Q: The target is an acetyltransferase, N-acetylglutamate synthase, from Eubacteriales: MKISVIRTTRTGLKILLRPVEETDKLLVKDFLNNLSVESLRYRFLSLLNNMLDDFLSKFFIFNFNLEIKILVLIERNKKEELVGIGQFHIDSDDSLAEVALVVSDNYQNKGIGRELLTYMMQLAINRGLKGFEGIVLTNNRSILHICATMGFGTFEKTLRSHGVYELKMYF

The starting nanobody, numbered sequentially along its chain, is: QVQLVESGGGLVQAGGSLRLSCAASGFTFSKYNTYWYRQAPGKEREWVAAIDNSGSSTEYADSVKGRFTISRDNAKNTVYLQMNSLKPEDTAVYYCYVLADDSYWGQGTQVTVSA

Backbone model:
Amino acid sequence: MKISVIRTTRTGLKILLRPVEETDKLLVKDFLNNLSVESLRYRFLSLLNNMLDDFLSKFFIFNFNLEIKILVLIERNKKEELVGIGQFHIDSDDSLAEVALVVSDNYQNKGIGRELLTYMMQLAINRGLKGFEGIVLTNNRSILHICATMGFGTFEKTLRSHGVYELKMYF
Amino acid sequence: QVQLVESGGGLVQAGGSLRLSCAASGFTFSKYNTYWYRQAPGKEREWVAAIDNSGSSTEYADSVKGRFTISRDNAKNTVYLQMNSLKPEDTAVYYCYVLADDSYWGQGTQVTVSA
């Protein structure tokens, strides 16, 4: 199956979406160090509490029966720049896949998050999954807007705890 | 070789203040986000505060928000934690942390807040 693609966002930005590879460790570490800590908290609600090295060790365990991890790259001055990461977990017995994504602060609101989520949705549909689920901070308006406007068959938003929504997005 | 050295810990009465410093060497400090963690006896290490590589974005654990301020001086390769209105539950060893080519932790500095 071919899961590496080139897309053009609605804002005209050309992006490469491809699976993460073992050789991407430094690329991902650099990406995390170029995110604002607000964006880190939005993507990794409990990650700061559970330490970044735990996230990285798990992120670079490759089991394609359990998890799909997609990098979004752009080319600038003949160099690849990582501008987004998305992943969904497919080891659940229910038909919803846990999903998460983050886009670099400098590239937010350029259509990257929508393209990344669309691409992951296509991959999840091809795997027979019925939708996505996730948790999001209630003040993460960018992600909430994308999820609400993606055209999901059903979109459910439930206040899980103070400051956190549980989202369910059926294809 | 990469080093992170915390200082500024000590014994302080509840309601008091301390300022922690973490001096970095052996790497380009200004490329990396920096974090403060703490560990009380018998507890897991917990995140306290984070600051991005330029110092323009900060985040805090709910338990310290409004009382603690993280800052950095990239010219001095140093990150700071100003701790105000200290409580006995803030008693812990405080560590600075950087994710560079690997994970790097300082040795820690003890903060003890007496009633």

A: All structures and binding outcomes here are computed predictions, not measurements.

Q: Binder Asn53, in CDR2, hydrogen-bonds to the backbone of target Asn33. What happens to binding on mutating asparagine 53 to lysine?

A: It is predicted to improve, so this variant becomes the reference. Lys53 hydrogen-bonds to target Asn34 instead. Binder Tyr35 and Trp47 gain packing on target Leu45, though binder Asn33 loses contacts. The longer side chain may let the binder settle better against that leucine.

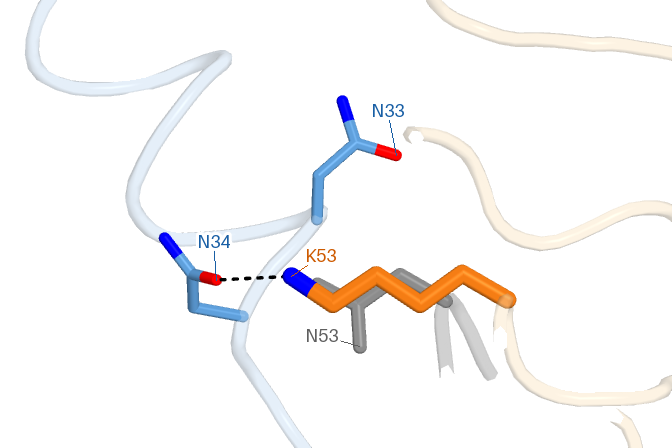
Asparagine 53 to lysine near target Asn33 and Asn34, with the old side chain gray, the new one orange and target residues blue. These views use one predicted model apiece and draw its polar contacts as dashes; the text goes by what most predictions agree on, which may be fewer bonds.

Q: With Lys53 kept, binder Ser57 in CDR2 only grazes target Val37. How would serine 57 to aspartate fare?

A: Likely worse than the reference, in the prediction. Asp57 packs on Val37 and hydrogen-bonds to its backbone, but placing a negative charge near target Glu38 may cost more than that gains.

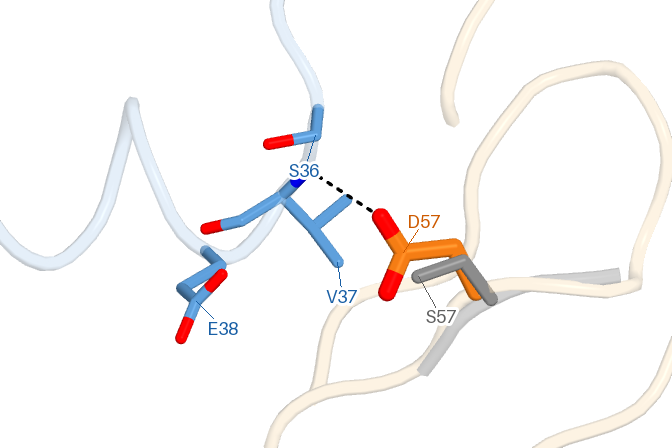
Serine 57 to aspartate, with target Ser36, Val37 and Glu38.

Q: At the same lightly touching position, does serine 57 to tryptophan bind more or less avidly?

A: Far less avidly, by prediction. No reliable binding arrangement emerges, so contacts cannot explain it. There may be too little room for the large ring.

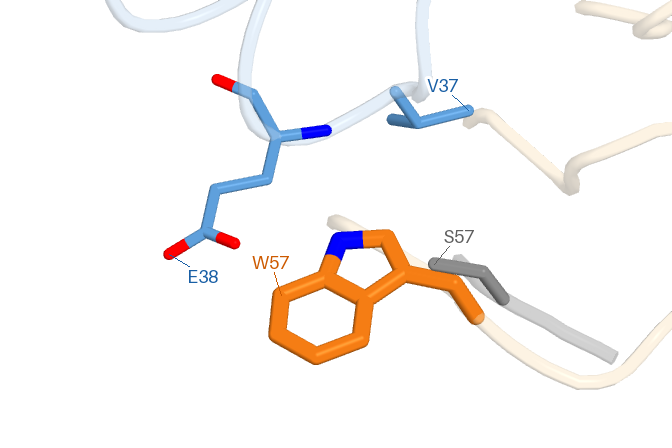
Serine 57 to tryptophan, with target Val37 and Glu38.

Q: Binder Asp52, also in CDR2, just brushes target Val37. True or false: aspartate 52 to leucine would outperform the reference.

A: False, it is predicted to underperform badly, with no trustworthy placement on the target. Perhaps the loop needs a polar residue here to hold its shape.

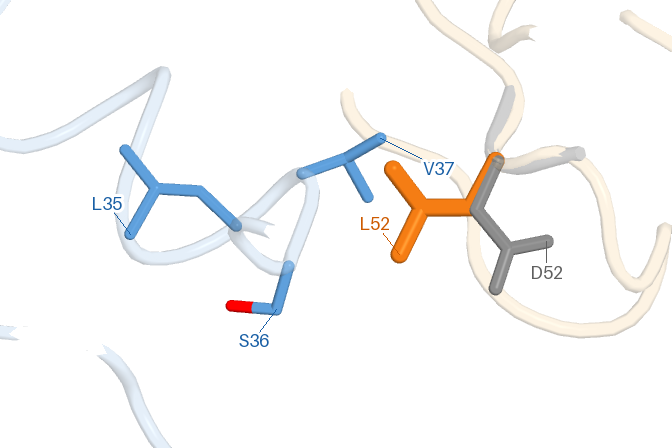
Aspartate 52 to leucine, laid onto the reference pose, with target Leu35, Ser36 and Val37.

Q: Binder Asn33, in CDR1, now makes only faint contact with target Leu32, Asn33, Leu35 and Leu40. What does asparagine 33 to histidine do to binding?

A: Predicted binding improves, and the design with Lys53 and His33 becomes the reference. His33 hydrogen-bonds to the backbone of target Asn33 and Leu35, bonds to that asparagine through its own backbone too, and packs on it and Val37. A polar ring seems to suit a site offering both exposed backbone and a surface to lie against.

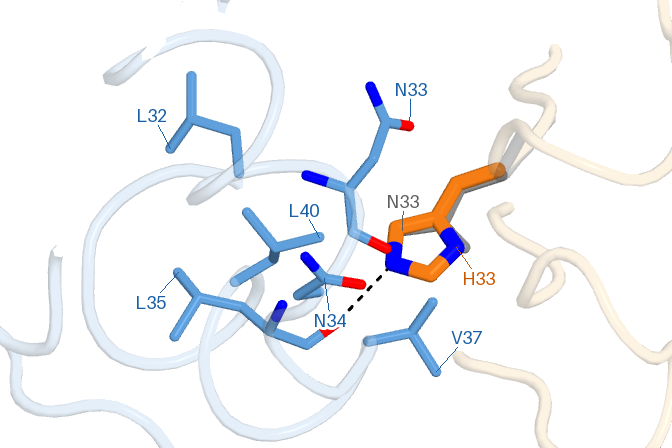
Asparagine 33 to histidine, with target residues including Asn33, Leu35 and Val37.

Q: Binder Leu99, in CDR3, rests on target Lys29, Leu32 and Leu56, and its backbone hydrogen-bonds to target Asn33. How would leucine 99 to tyrosine compare?

A: It is expected to be far worse. Tyr99 lies against target Lys29, Leu52 and Asp53, the binder shifts, and binder Tyr32 and His33 lose contacts with target Asn33. The ring is probably too large for the hydrophobic spot that leucine fills.

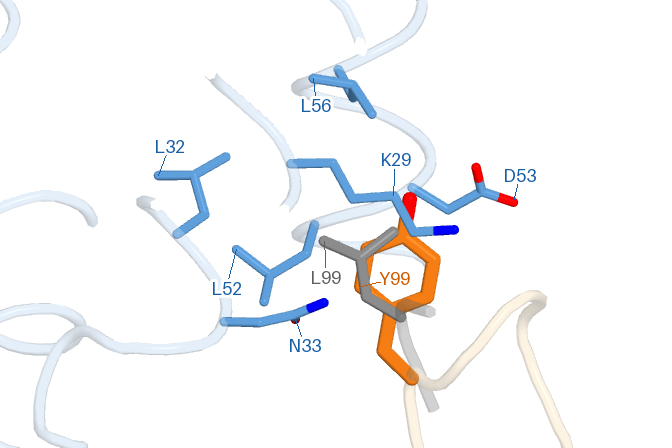
Leucine 99 to tyrosine, with target residues including Lys29, Leu32, Leu52 and Leu56.

Q: Binder Tyr97, in CDR3, packs against target Leu52. Is binding more or less avid with tyrosine 97 to tryptophan?

A: Less avid, in the model. Trp97 still meets Leu52, but binder Tyr35 loses target Leu45 and Leu52, and binder Tyr37 loses its hydrogen bond to the backbone of target Asn50. The wider ring may displace its neighbours.

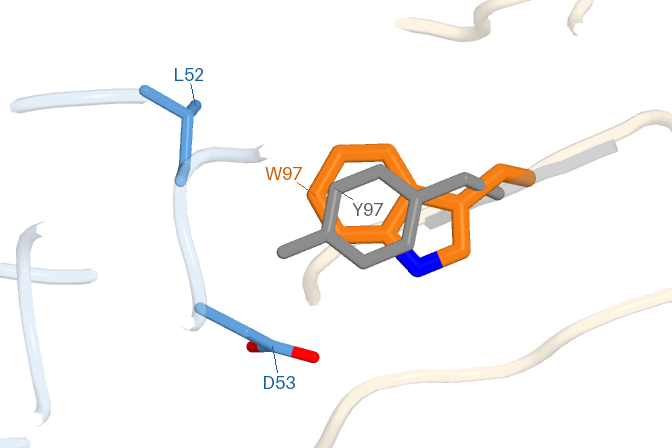
Tyrosine 97 to tryptophan, with target Leu52 and Asp53.

Q: True or false: tyrosine 97 to arginine, replacing that ring on Leu52, would beat the reference.

A: False, it is predicted to fall far behind. Arg97 instead touches target Asn49 and hydrogen-bonds to its backbone. The binder moves, and binder Tyr32 and His33 lose contacts with target Asn33. A charged group is presumably a poor partner for the leucine.

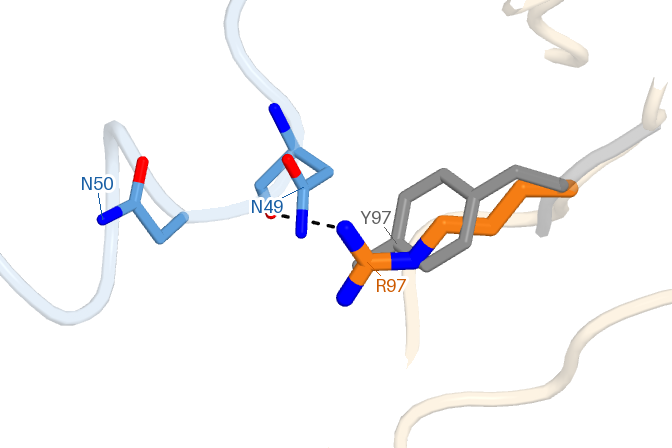
Tyrosine 97 to arginine, with the old binder laid onto the new pose, near target Asn49 and Asn50.

Q: What happens with the opposite charge there, tyrosine 97 to glutamate?

A: Modelled binding deteriorates sharply. Glu97 makes no consistent contact, and binder Tyr37 loses its bond to target Asn50. Glutamate offers Leu52 little nonpolar surface and may be repelled by target Asp53.

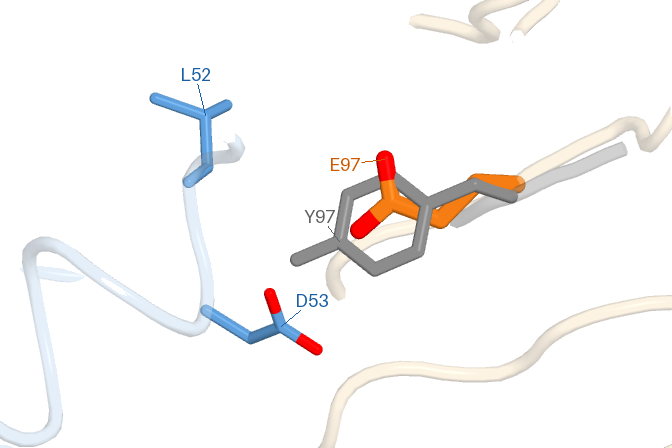
Tyrosine 97 to glutamate, with target Leu52 and Asp53.

Q: Binder Tyr35, in CDR1, sits against target Leu45 and Leu52. How would tyrosine 35 to phenylalanine fare?

A: Worse than the reference, the prediction says. Phe35 keeps only Leu52, while binder Trp47 loses target Leu45 and Asn50, and binder Tyr37 its bond to Asn50. The hydroxyl has no identified hydrogen bond to the target, so it may matter for reach or for positioning nearby residues.

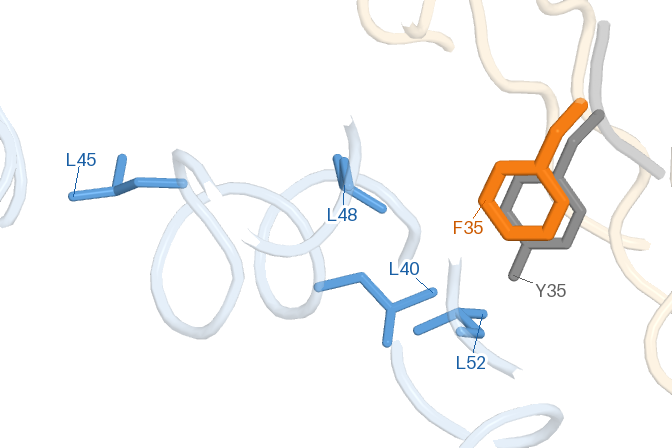
Tyrosine 35 to phenylalanine, with target Leu40, Leu45, Leu48 and Leu52.

Q: Back at the binder's ring on target Leu52, does tyrosine 97 to leucine bind more or less avidly?

A: Much less avidly, as computed. Leu97 has no lasting contact with the target, and binder Tyr35 loses target Leu45. Being hydrophobic is apparently not enough, as leucine may be too short to bridge the gap.

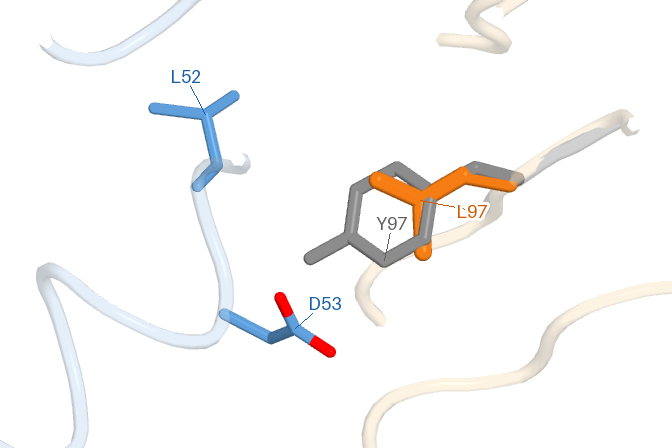
Tyrosine 97 to leucine, with target Leu52 and Asp53.

Q: Binder His33 hydrogen-bonds to target Asn33 and Leu35 and leans on Asn33 and Val37. True or false: histidine 33 to isoleucine would do better.

A: False, it is expected to underperform. Ile33 keeps the packing on target Asn33 and the bond from its own backbone, but loses Val37 and the side-chain hydrogen bonds. That suggests histidine's polar atoms matter here.

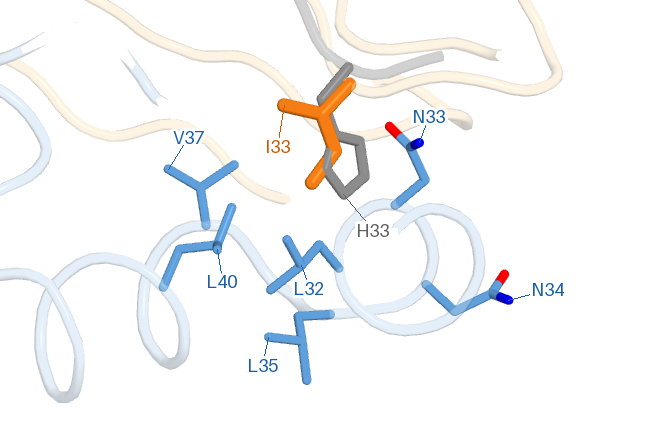
Histidine 33 to isoleucine, with target residues including Asn33, Leu35 and Val37.

Q: What does tyrosine 97 to phenylalanine do, removing just the hydroxyl from the ring on target Leu52?

A: Predicted binding deteriorates. Phe97 still packs on Leu52, but binder Tyr35 and Trp47 lose target Leu45, and binder Tyr37 loses its bond to target Asn50. The contacts do not show why the hydroxyl matters, though both aromatic replacements cost less than the nonaromatic ones.

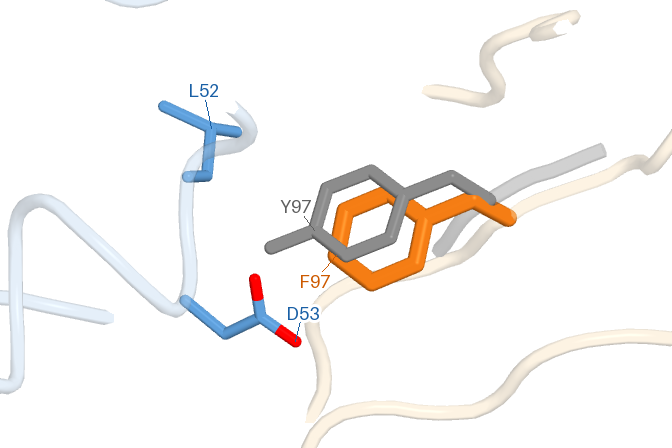
Tyrosine 97 to phenylalanine, with target Leu52 and Asp53.

Q: How would the binder fare with tyrosine 35 to valine, at the position covering target Leu45 and Leu52?

A: Far worse, by prediction. Val35 merely skims target Leu47, the binder repositions, and binder Tyr32 and His33 lose contacts with target Asn33. Valine is probably too small to span the leucines and anchor the pose.

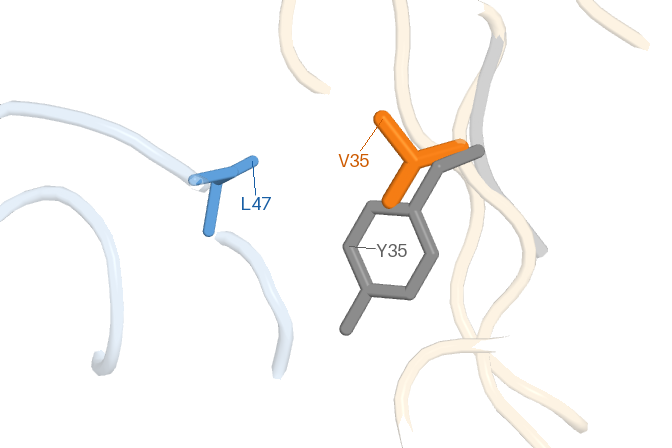
Tyrosine 35 to valine, with the old binder laid onto the new pose, near target Leu47.

Q: Binder Glu59, in CDR2, packs on target Val37, Glu38 and Arg41, forming a salt bridge with Arg41 but lying close to the like charge of Glu38. Does glutamate 59 to arginine bind more or less avidly?

A: Far less avidly, in the model. Arg59 touches the same residues and forms a salt bridge with Glu38 instead. Binder Tyr35 also loses target Leu45, and binder Arg45 loses target Met51. Pairing with Arg41 appears to matter more than relieving repulsion from Glu38.

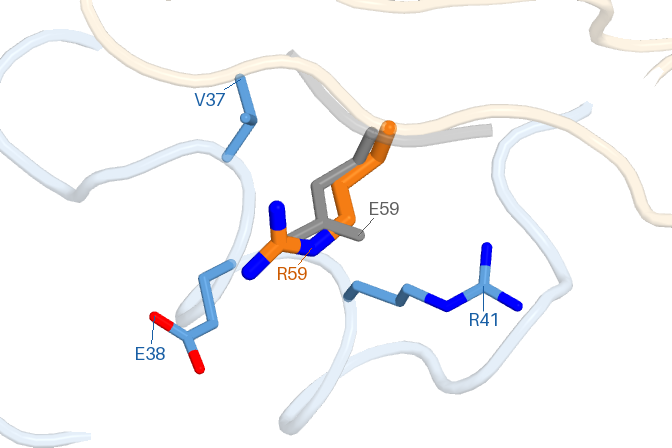
Glutamate 59 to arginine, with target Val37, Glu38 and Arg41.

Q: Binder Asp52 still has only a glancing contact with target Val37. True or false: aspartate 52 to asparagine would outperform the reference.

A: False, the two are predicted to roughly tie, and Asp52 stays. Asn52 grazes Val37 just as lightly, although binder His33 stops packing on that valine. Given the leucine result, polarity or shape seems to count here more than charge.

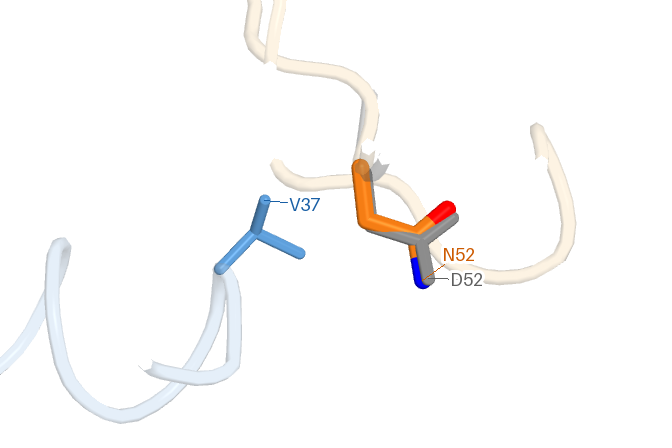
Aspartate 52 to asparagine, with target Val37.

Q: What happens with tyrosine 35 to tryptophan, enlarging the ring on target Leu45 and Leu52?

A: Binding is expected to deteriorate. Trp35 packs on target Leu40, Met51 and Leu52 but not Leu45. Binder Tyr37 and Arg45 lose Met51, and Tyr37 its bond to target Asn50. The bigger ring seems to gain contacts at its neighbours' expense.

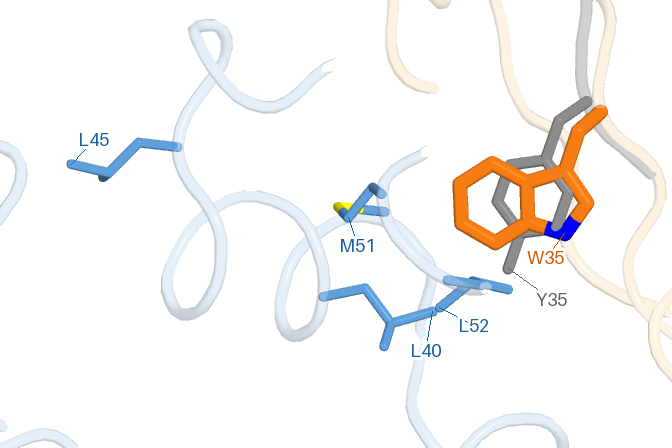
Tyrosine 35 to tryptophan, with target Leu40, Leu45, Met51 and Leu52.

Q: Which design is best overall?

A: The one carrying asparagine 53 to lysine and asparagine 33 to histidine. It has a confidently modelled interface and is predicted to bind far better than the start: QVQLVESGGGLVQAGGSLRLSCAASGFTFSKYHTYWYRQAPGKEREWVAAIDKSGSSTEYADSVKGRFTISRDNAKNTVYLQMNSLKPEDTAVYYCYVLADDSYWGQGTQVTVSA

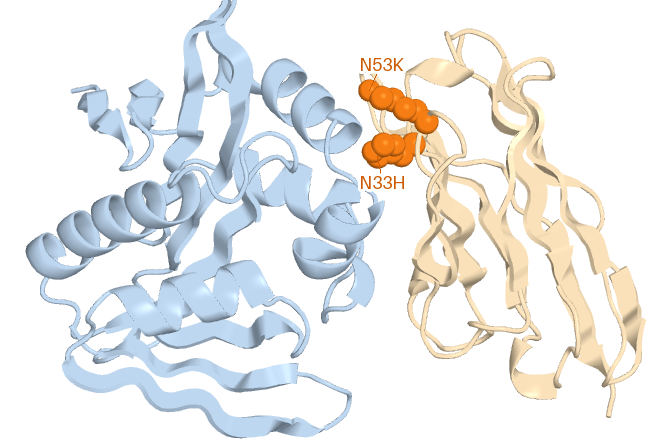
The final complex, with the target pale blue, the binder pale orange and the side chains that differ from the start as orange spheres.

Q: What does this target want from a binder?

A: The predictions favor aromatic cover for the target's Leu45, Met51 and Leu52. Tyrosine does best among the residues tried at binder positions 35 and 97, supported by framework Tyr37, Trp47 and Trp105, which go unvaried. Binder Leu99 suits the spot between target Lys29, Leu32 and Leu56.

Along target Asn33 to Leu35, they favor hydrogen-bonding side chains, with histidine at binder position 33 and lysine at 53. They also favor glutamate at 59, facing target Arg41, a small polar residue at 52 and serine at 57.

They argue against extra bulk at 35, 57, 97 or 99, losing the ring at 35 or 97, aliphatic residues at 33 or 52, a negative charge at 57 and a positive one at 59. A new contact counts for little in these models when it comes at the cost of those around it.